Reading a nanobody interface one substitution at a time

The surface this nanobody covers is built mainly from beta strands, their connecting loops and a neighbouring helix, and it mixes hydrophobic side chains with charged ones. It belongs to an Xcc1710-like domain-containing protein from Chromatiales. All structures and binding outcomes here are computed predictions, not measurements.

Target sequence: MKISLDSDVNTVLIKACDDGQITVNGRVFTHSLMISPQGVRDNWEPTAVAELRVDDLAPALELNPQILLLGTGKTHCFPPAELMGAVLKQNVGLEVMTTDAACRTYNVLVSEGRSVVAALIIE

Starting nanobody: DVQLVESGGGLVQPGGSLRLSCAASGRTISDYAMGWFRQAPGKAREFVVAISWDGITKDAVSLEGRFTISRDNAKNTVYLQINSLRPEDTAVYYCASSRFFNPYGPPLDGAGDYWGQGTLVTVSS

The predicted pose of the binder on its target:
Amino acid sequence: MKISLDSDVNTVLIKACDDGQITVNGRVFTHSLMISPQGVRDNWEPTAVAELRVDDLAPALELNPQILLLGTGKTHCFPPAELMGAVLKQNVGLEVMTTDAACRTYNVLVSEGRSVVAALIIE
Amino acid sequence: DVQLVESGGGLVQPGGSLRLSCAASGRTISDYAMGWFRQAPGKAREFVVAISWDGITKDAVSLEGRFTISRDNAKNTVYLQINSLRPEDTAVYYCASSRFFNPYGPPLDGAGDYWGQGTLVTVSS
């Protein structure tokens, strides 16, 4: 099915985030994904923060955002120290929080015109 | 890391059809959204059509569905079928790729995208 657009608004927003589901505008995702104003990446494989590697964040880092939001799932969990250090070396602000909090924070930052990418783990 | 090379351009008559190819190397395109843009002389580059890694397509409304994208992951190649060619379709056509797909606005129009060198399509008037 083709989707034809009537406007040049490029905003990708999170409409809902609950119980292993994230709704982005009109689509529901049940797997981990990355979200940015430029689009979504729903073929993102990580399901736990502890297994996360820097290469897993490459698509987000290639966008060179000011802020990278890492949603860690239902509970807050710090990623490996090596990953945090690698992200900071690229002058990207890393904010780690639960996935639910990251969804809300993403929308606020986008509404403020901030350069943000969200990497959202769904367990 | 992704390198894109377009081919298949040339001189065609109005009402005709043309198929462009975009061969990718460096990385497999199965993990990428792919798209086509064009730029007429002296004009801004404009979006034509794109396809996600899972086959969802999106085209520019102003082009009235005359442009169809397809992908062949086994050949690491993306195609653009152009039908009912008009003189205003004369442009350099570019292939582009991205790790993100925007279903709500022009895709492949941001940081981190990879672009080919382009192939010229000329439609005789």
């Amino acid at each position: 099915m083709k989707i034809s657009l009537d406007s040049d608004v490029n905003t990708v927003l999170i409409k809902a985030c609950d119980d292993g589901q994230i709704t982005v505008n009109g689509r529901v995702f049940t797997h981990s994904l990355m979200i940015s104003p430029q689009g979504v990446r729903d073929n993102w494989e990580p399901t736990a923060v502890a297994e996360l590697r820097v290469d897993d964040l490459a698509p987000a880092l290639e966008l060179n955002p000011q802020i990278l939001l890492l949603g860690t799932g239902k509970t807050h969990c710090f990623p490996p120290a090596e990953l945090m250090g690698a992200v900071l070396k690229q002058n990207v602000g890393l904010e780690v929080m639960t996935t639910d909090a990251a969804c809300r924070t993403y929308n606020v930052l986008v509404s403020e015109g901030r350069s943000v990418v969200a990497a959202l783990i769904i367990e | 890391d992704v390198q894109l090379v377009e081919s298949g351009g040339g001189l065609v008559q109005p009402g005709g059809s043309l198929r462009l190819s975009c061969a990718a190397s460096g990385r497999t395109i199965s993990d990428y959204a792919m798209g086509w843009f064009r730029q007429a002389p002296g004009k801004a580059r404009e979006f034509v059509v794109a396809i996600s890694w899972d086959g969802i397509t999106k085209d520019a409304v102003s082009l009235e569905g005359r442009f169809t994208i397809s992908r062949d992951n086994a050949k690491n190649t993306v195609y653009l079928q152009i039908n009912s060619l008009r003189p205003e379709d004369t442009a350099v056509y570019y292939c582009a790729s991205s790790r993100f797909f925007n279903p709500y606005g022009p895709p492949l129009d941001g940081a981190g995208d990879y672009w080919g060198q382009g192939t010229l399509v000329t439609v005789s008037s």

Numbering runs sequentially along each chain and follows no antibody scheme. In the starting model, the binder's third variable loop, CDR3, lays Phe100 across the target's strands and helix, while Phe101 makes a backbone-to-backbone hydrogen bond with target Val40. CDR2 sets Trp53 against target Arg41, and CDR1 pairs Arg27 with target Glu62. Each variant is built on the current lead, initially this design, and its substitutions are kept only if predicted binding improves.

With asparagine in place of Trp53, the variant is predicted to be a far worse binder than the current lead. The tryptophan rests against target Val40, Arg41 and Asn43 and hydrogen-bonds to Asp42. The variant cannot be placed reliably, so its contacts are unknown, but a small amide probably cannot replace the broad face of an indole.

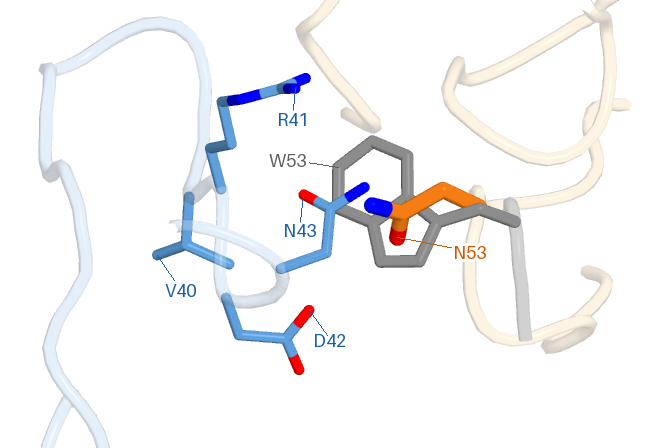
Asparagine in place of Trp53, overlaid on the earlier pose, with the old side chain gray, the new one orange, and target Val40, Arg41, Asp42 and Asn43 blue. These views use one predicted model apiece and draw its polar contacts as dashes; the text counts only contacts that most of the models share.

The predicted effect of serine in place of Asp59 is neutral. Neither residue at this CDR2 position makes lasting contact with the target, which may be why removing the charge matters little.

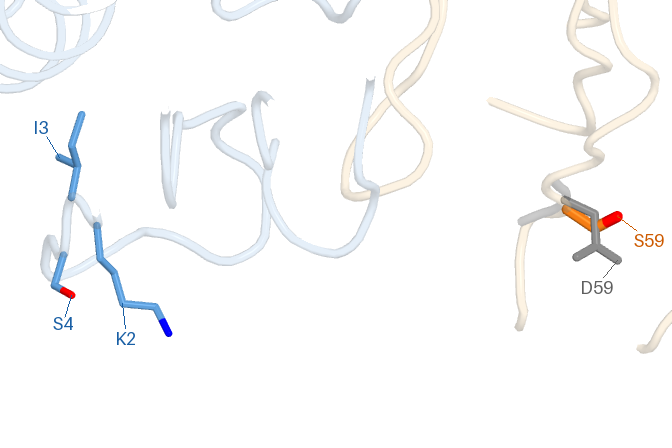
Serine in place of Asp59, with target Lys2, Ile3 and Ser4.

Taken together, proline in place of Arg99 and phenylalanine in place of Tyr104 are predicted to favor binding, and both enter the current lead. Proline keeps the backbone hydrogen bond to target Arg41 and the contact with target Pro59. It gives up a salt bridge to target Glu62, but also removes a positive charge from beside Arg41. Phenylalanine, lacking the hydroxyl, lies against target Val24, Asn25 and Arg27, where tyrosine reaches only Asn25. Elsewhere, binder Phe100 gains contacts, while Asp31 and Asn102 lose polar ones. Less repulsion and better packing are both plausible causes, and neither substitution can be credited alone.

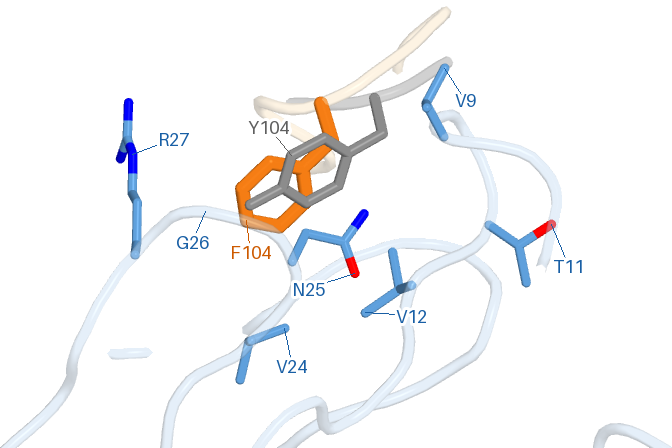
Phenylalanine in place of Tyr104, with target residues including Val24, Asn25 and Arg27.

Relative to the current lead, leucine in place of Asn102 makes the modelled interaction far weaker. The asparagine sits against target Gln38 and Gly39, where a loop enters a strand. No dependable binding arrangement emerges for leucine, whose branched, nonpolar tip may fit poorly there.

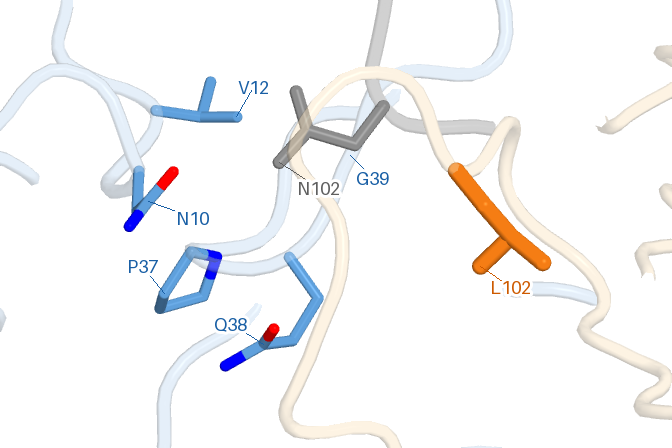
Leucine in place of Asn102, with target residues including Asn10, Gln38 and Gly39.

The variant with tryptophan in place of Phe100 and leucine in place of Phe101 is expected to bind far worse than the current lead. Phe100 occupies a largely hydrophobic site that includes target Met34, Ile35, Val40, Ala60, Leu63 and Val117, and Phe101 supplies the adjacent backbone bond. The variant has no trustworthy placement. Tryptophan may be too bulky, or leucine may unsettle the loop; the pair cannot tell us which.

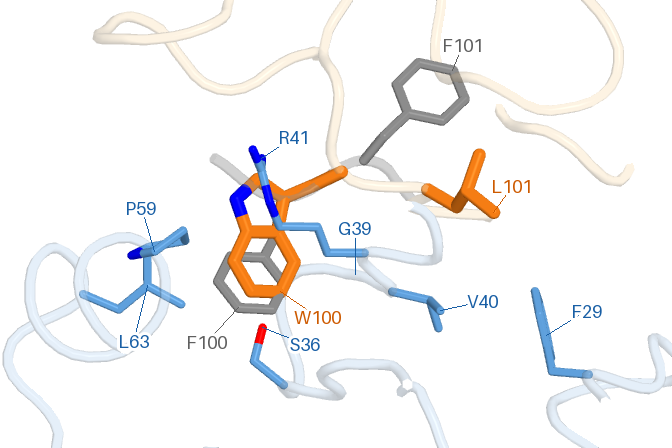
Tryptophan in place of Phe100 and leucine in place of Phe101, with target residues including Val40, Arg41 and Leu63.

The computed effect of lysine in place of binder Arg27 and valine in place of Asp31 is neutral. Lysine preserves the salt bridge to target Glu62, and valine preserves the backbone hydrogen bond to target Arg41. Binder Tyr32 adds a hydrogen bond to Glu62, without net benefit. CDR1 seems to tolerate these changes because its existing interactions survive.

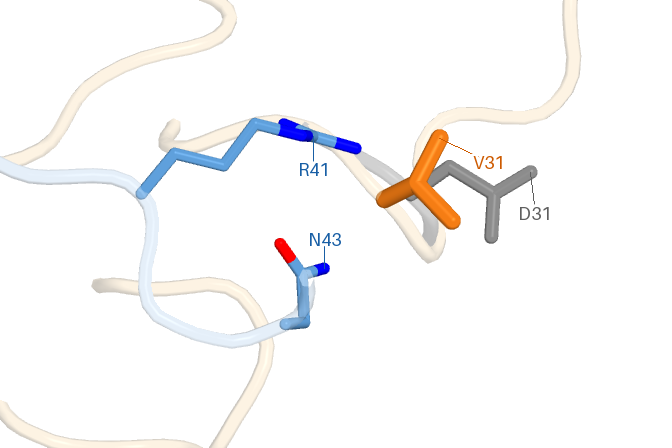
Valine in place of Asp31, with target Arg41 and Asn43.

On its own, serine in place of Asn102 is predicted to disfavor binding strongly. The shorter side chain hardly reaches target Gln38 and Gly39. Binder Trp53 also loses target Asp42 and Asn43, and binder Phe104 loses target Arg27, although Tyr32 and Ala111 gain contacts with the helix. Since leucine also fares badly, this position appears to need asparagine's particular combination of size and polarity.

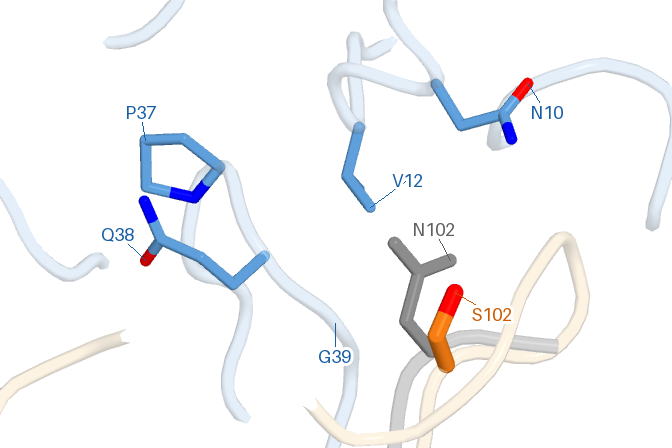
Serine in place of Asn102, with target residues including Pro37, Gln38 and Gly39.

Threonine in place of Phe104 makes the predicted interaction weaker. It touches and hydrogen-bonds to target Asn25 but loses the ring's contacts with target Val24 and Arg27. Binder Asn102 gains a hydrogen bond too, to the backbone of target Asn10. Hydrogen bonds must compete with water, and these apparently do not repay the lost packing.

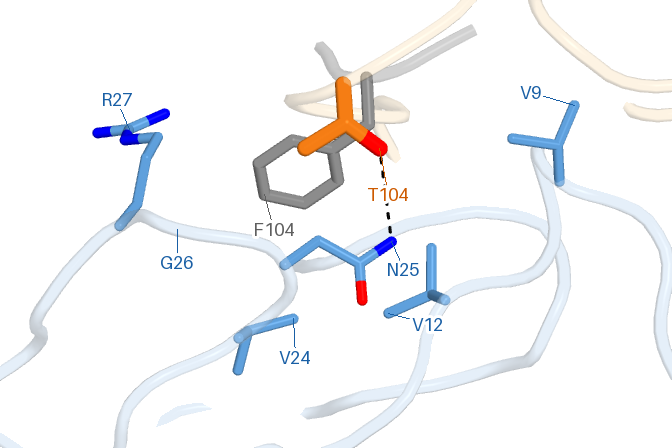
Threonine in place of Phe104, with target residues including Val24, Asn25 and Arg27.

With aspartate in place of Gly110 and glycine in place of Ala111, the variant is predicted to be a better binder, and it becomes the current lead. Position 110 has no persistent target contact on either side of this comparison, and position 111 only grazes the surface. Binder Pro99 gains packing against target Arg41, but the contacts at the substituted positions do not explain the improvement.

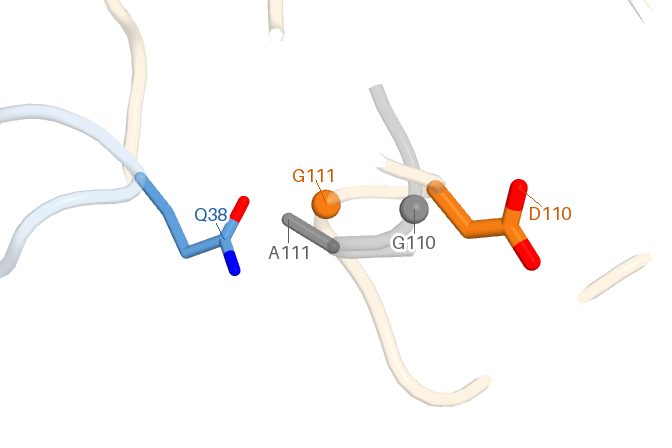
Aspartate in place of Gly110 and glycine in place of Ala111, with target Gln38.

The effect of methionine in place of Pro99 is a large reduction in predicted binding. Proline nestles against target Arg41, Pro59 and Glu62, whereas the methionine variant finds no convincing position on the target. A flexible, neutral chain offers neither proline's backbone restraint nor the original arginine's salt bridge, which may account for the loss.

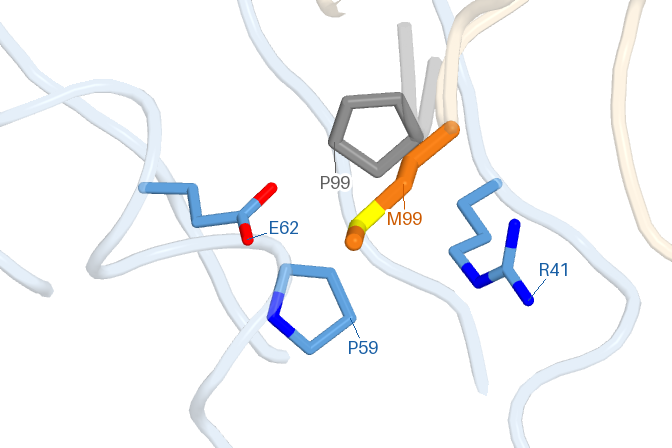
Methionine in place of Pro99, with target Arg41, Pro59 and Glu62.

Taken alone, glycine in place of Asp113 appears to favor binding in the model, and it joins the current lead. Aspartate holds a negative charge near target Glu62; glycine merely brushes that residue. Binder Leu108 also gains contact with target Pro37. Relief of repulsion is the likely explanation, so removing a side chain can be as useful as adding one.

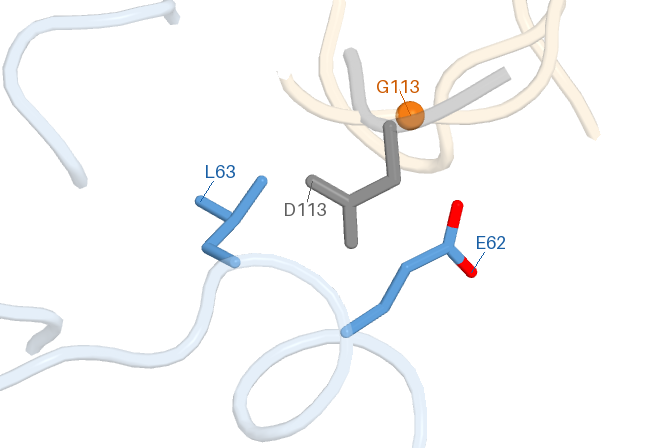
Glycine in place of Asp113, with target Glu62 and Leu63.

Histidine in place of Pro99 and asparagine in place of Tyr114 make the computed interaction far weaker. Histidine keeps the backbone bond and adds hydrogen bonds to target Arg41 and Glu62. However, asparagine loses tyrosine's contact with Glu62, and binder Phe100 trades target Ile35 and Ala60 for Pro59. The methionine result makes the loss of proline a suspect, though either substitution could contribute.

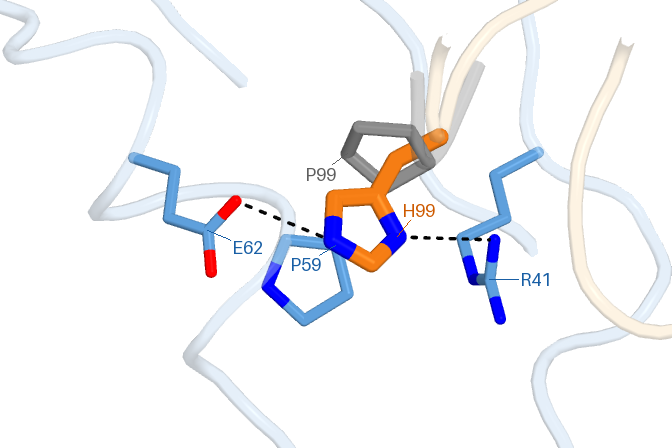
Histidine in place of Pro99, with target Arg41, Pro59 and Glu62.

The variant with arginine in place of Trp53 and leucine in place of Phe104 is predicted to bind far worse than the current lead. Arginine hydrogen-bonds to the backbone of target Asp42, but loses Asn43 and brings a positive charge up to target Arg41. Leucine retains only target Asn25 from a patch that also includes Val12, Val24 and Arg27. Both changes may hurt, in keeping with the earlier replacements of these aromatic rings.

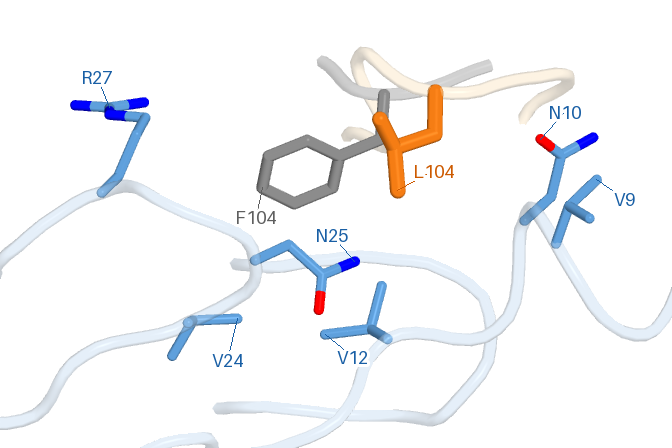
Leucine in place of Phe104, with target residues including Val12, Val24, Asn25 and Arg27.

The effect of leucine in place of Phe100 is a reduction in modelled binding. Leucine still meets target Gly39, Val40, Arg41 and Leu63, but no longer reaches Met34, Ile35, Ser36, Ala60 or Val117. Hydrophobicity alone seems insufficient without the reach and flat shape of the ring.

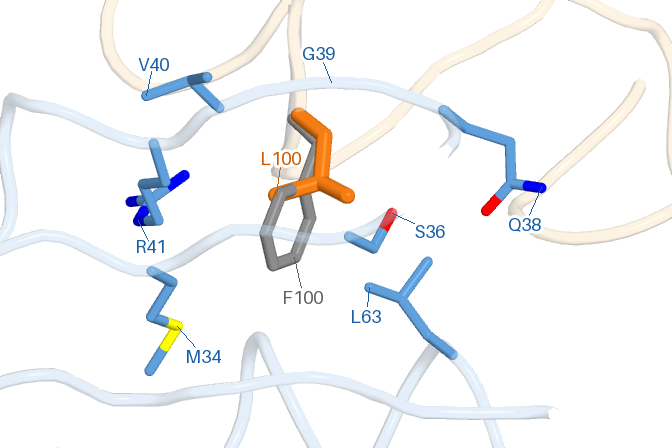
Leucine in place of Phe100, with target residues including Met34, Ser36, Val40 and Leu63.

By itself, isoleucine in place of Tyr114 is predicted to leave binding about the same. Tyrosine leans on target Glu62, which isoleucine scarcely meets, and other CDR3 contacts shift around target Pro37 and Gln38. The tyrosine's contact therefore looks dispensable, although the current lead retains it.

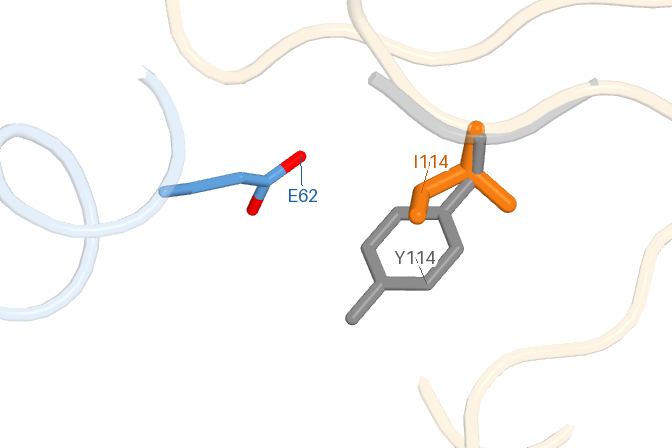
Isoleucine in place of Tyr114, with target Glu62.

The best design overall carries Pro99, Phe104, Asp110, Gly111 and Gly113, all in CDR3. It is predicted to bind far better than the starting nanobody, and its interface is modelled with confidence.

Final nanobody: DVQLVESGGGLVQPGGSLRLSCAASGRTISDYAMGWFRQAPGKAREFVVAISWDGITKDAVSLEGRFTISRDNAKNTVYLQINSLRPEDTAVYYCASSPFFNPFGPPLDDGGGYWGQGTLVTVSS

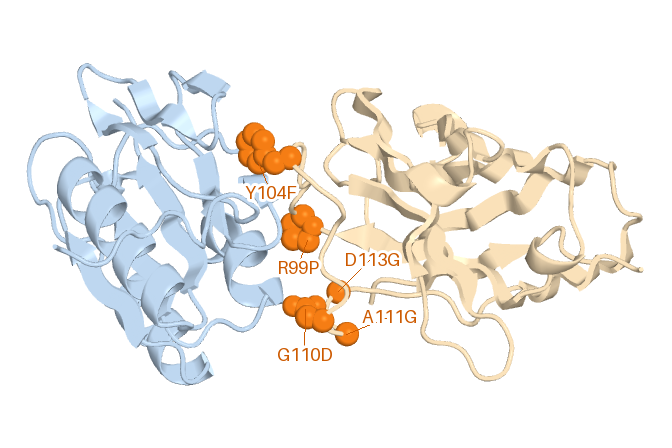
The final complex, with the target pale blue, the binder pale orange and the side chains that differ from the start as orange spheres.

For this target, the predictions favor a binder with three aromatic anchors: Phe100 between the strands and helix, Trp53 against target Arg41 and Asn43, and Phe104 on the patch around target Val24. They also favor proline at binder position 99 and asparagine at 102, flanking Phe100 and the backbone bond from Phe101 to target Val40. Aspartate at 110 and glycine at 111 are favored as a pair, while binder positions 27, 31, 59 and 114 tolerate the changes tried. The predictions argue against shrinking the anchors, trading their packing for hydrogen bonds, or placing a negative charge at 113 beside target Glu62, and more tentatively against positive charge beside target Arg41.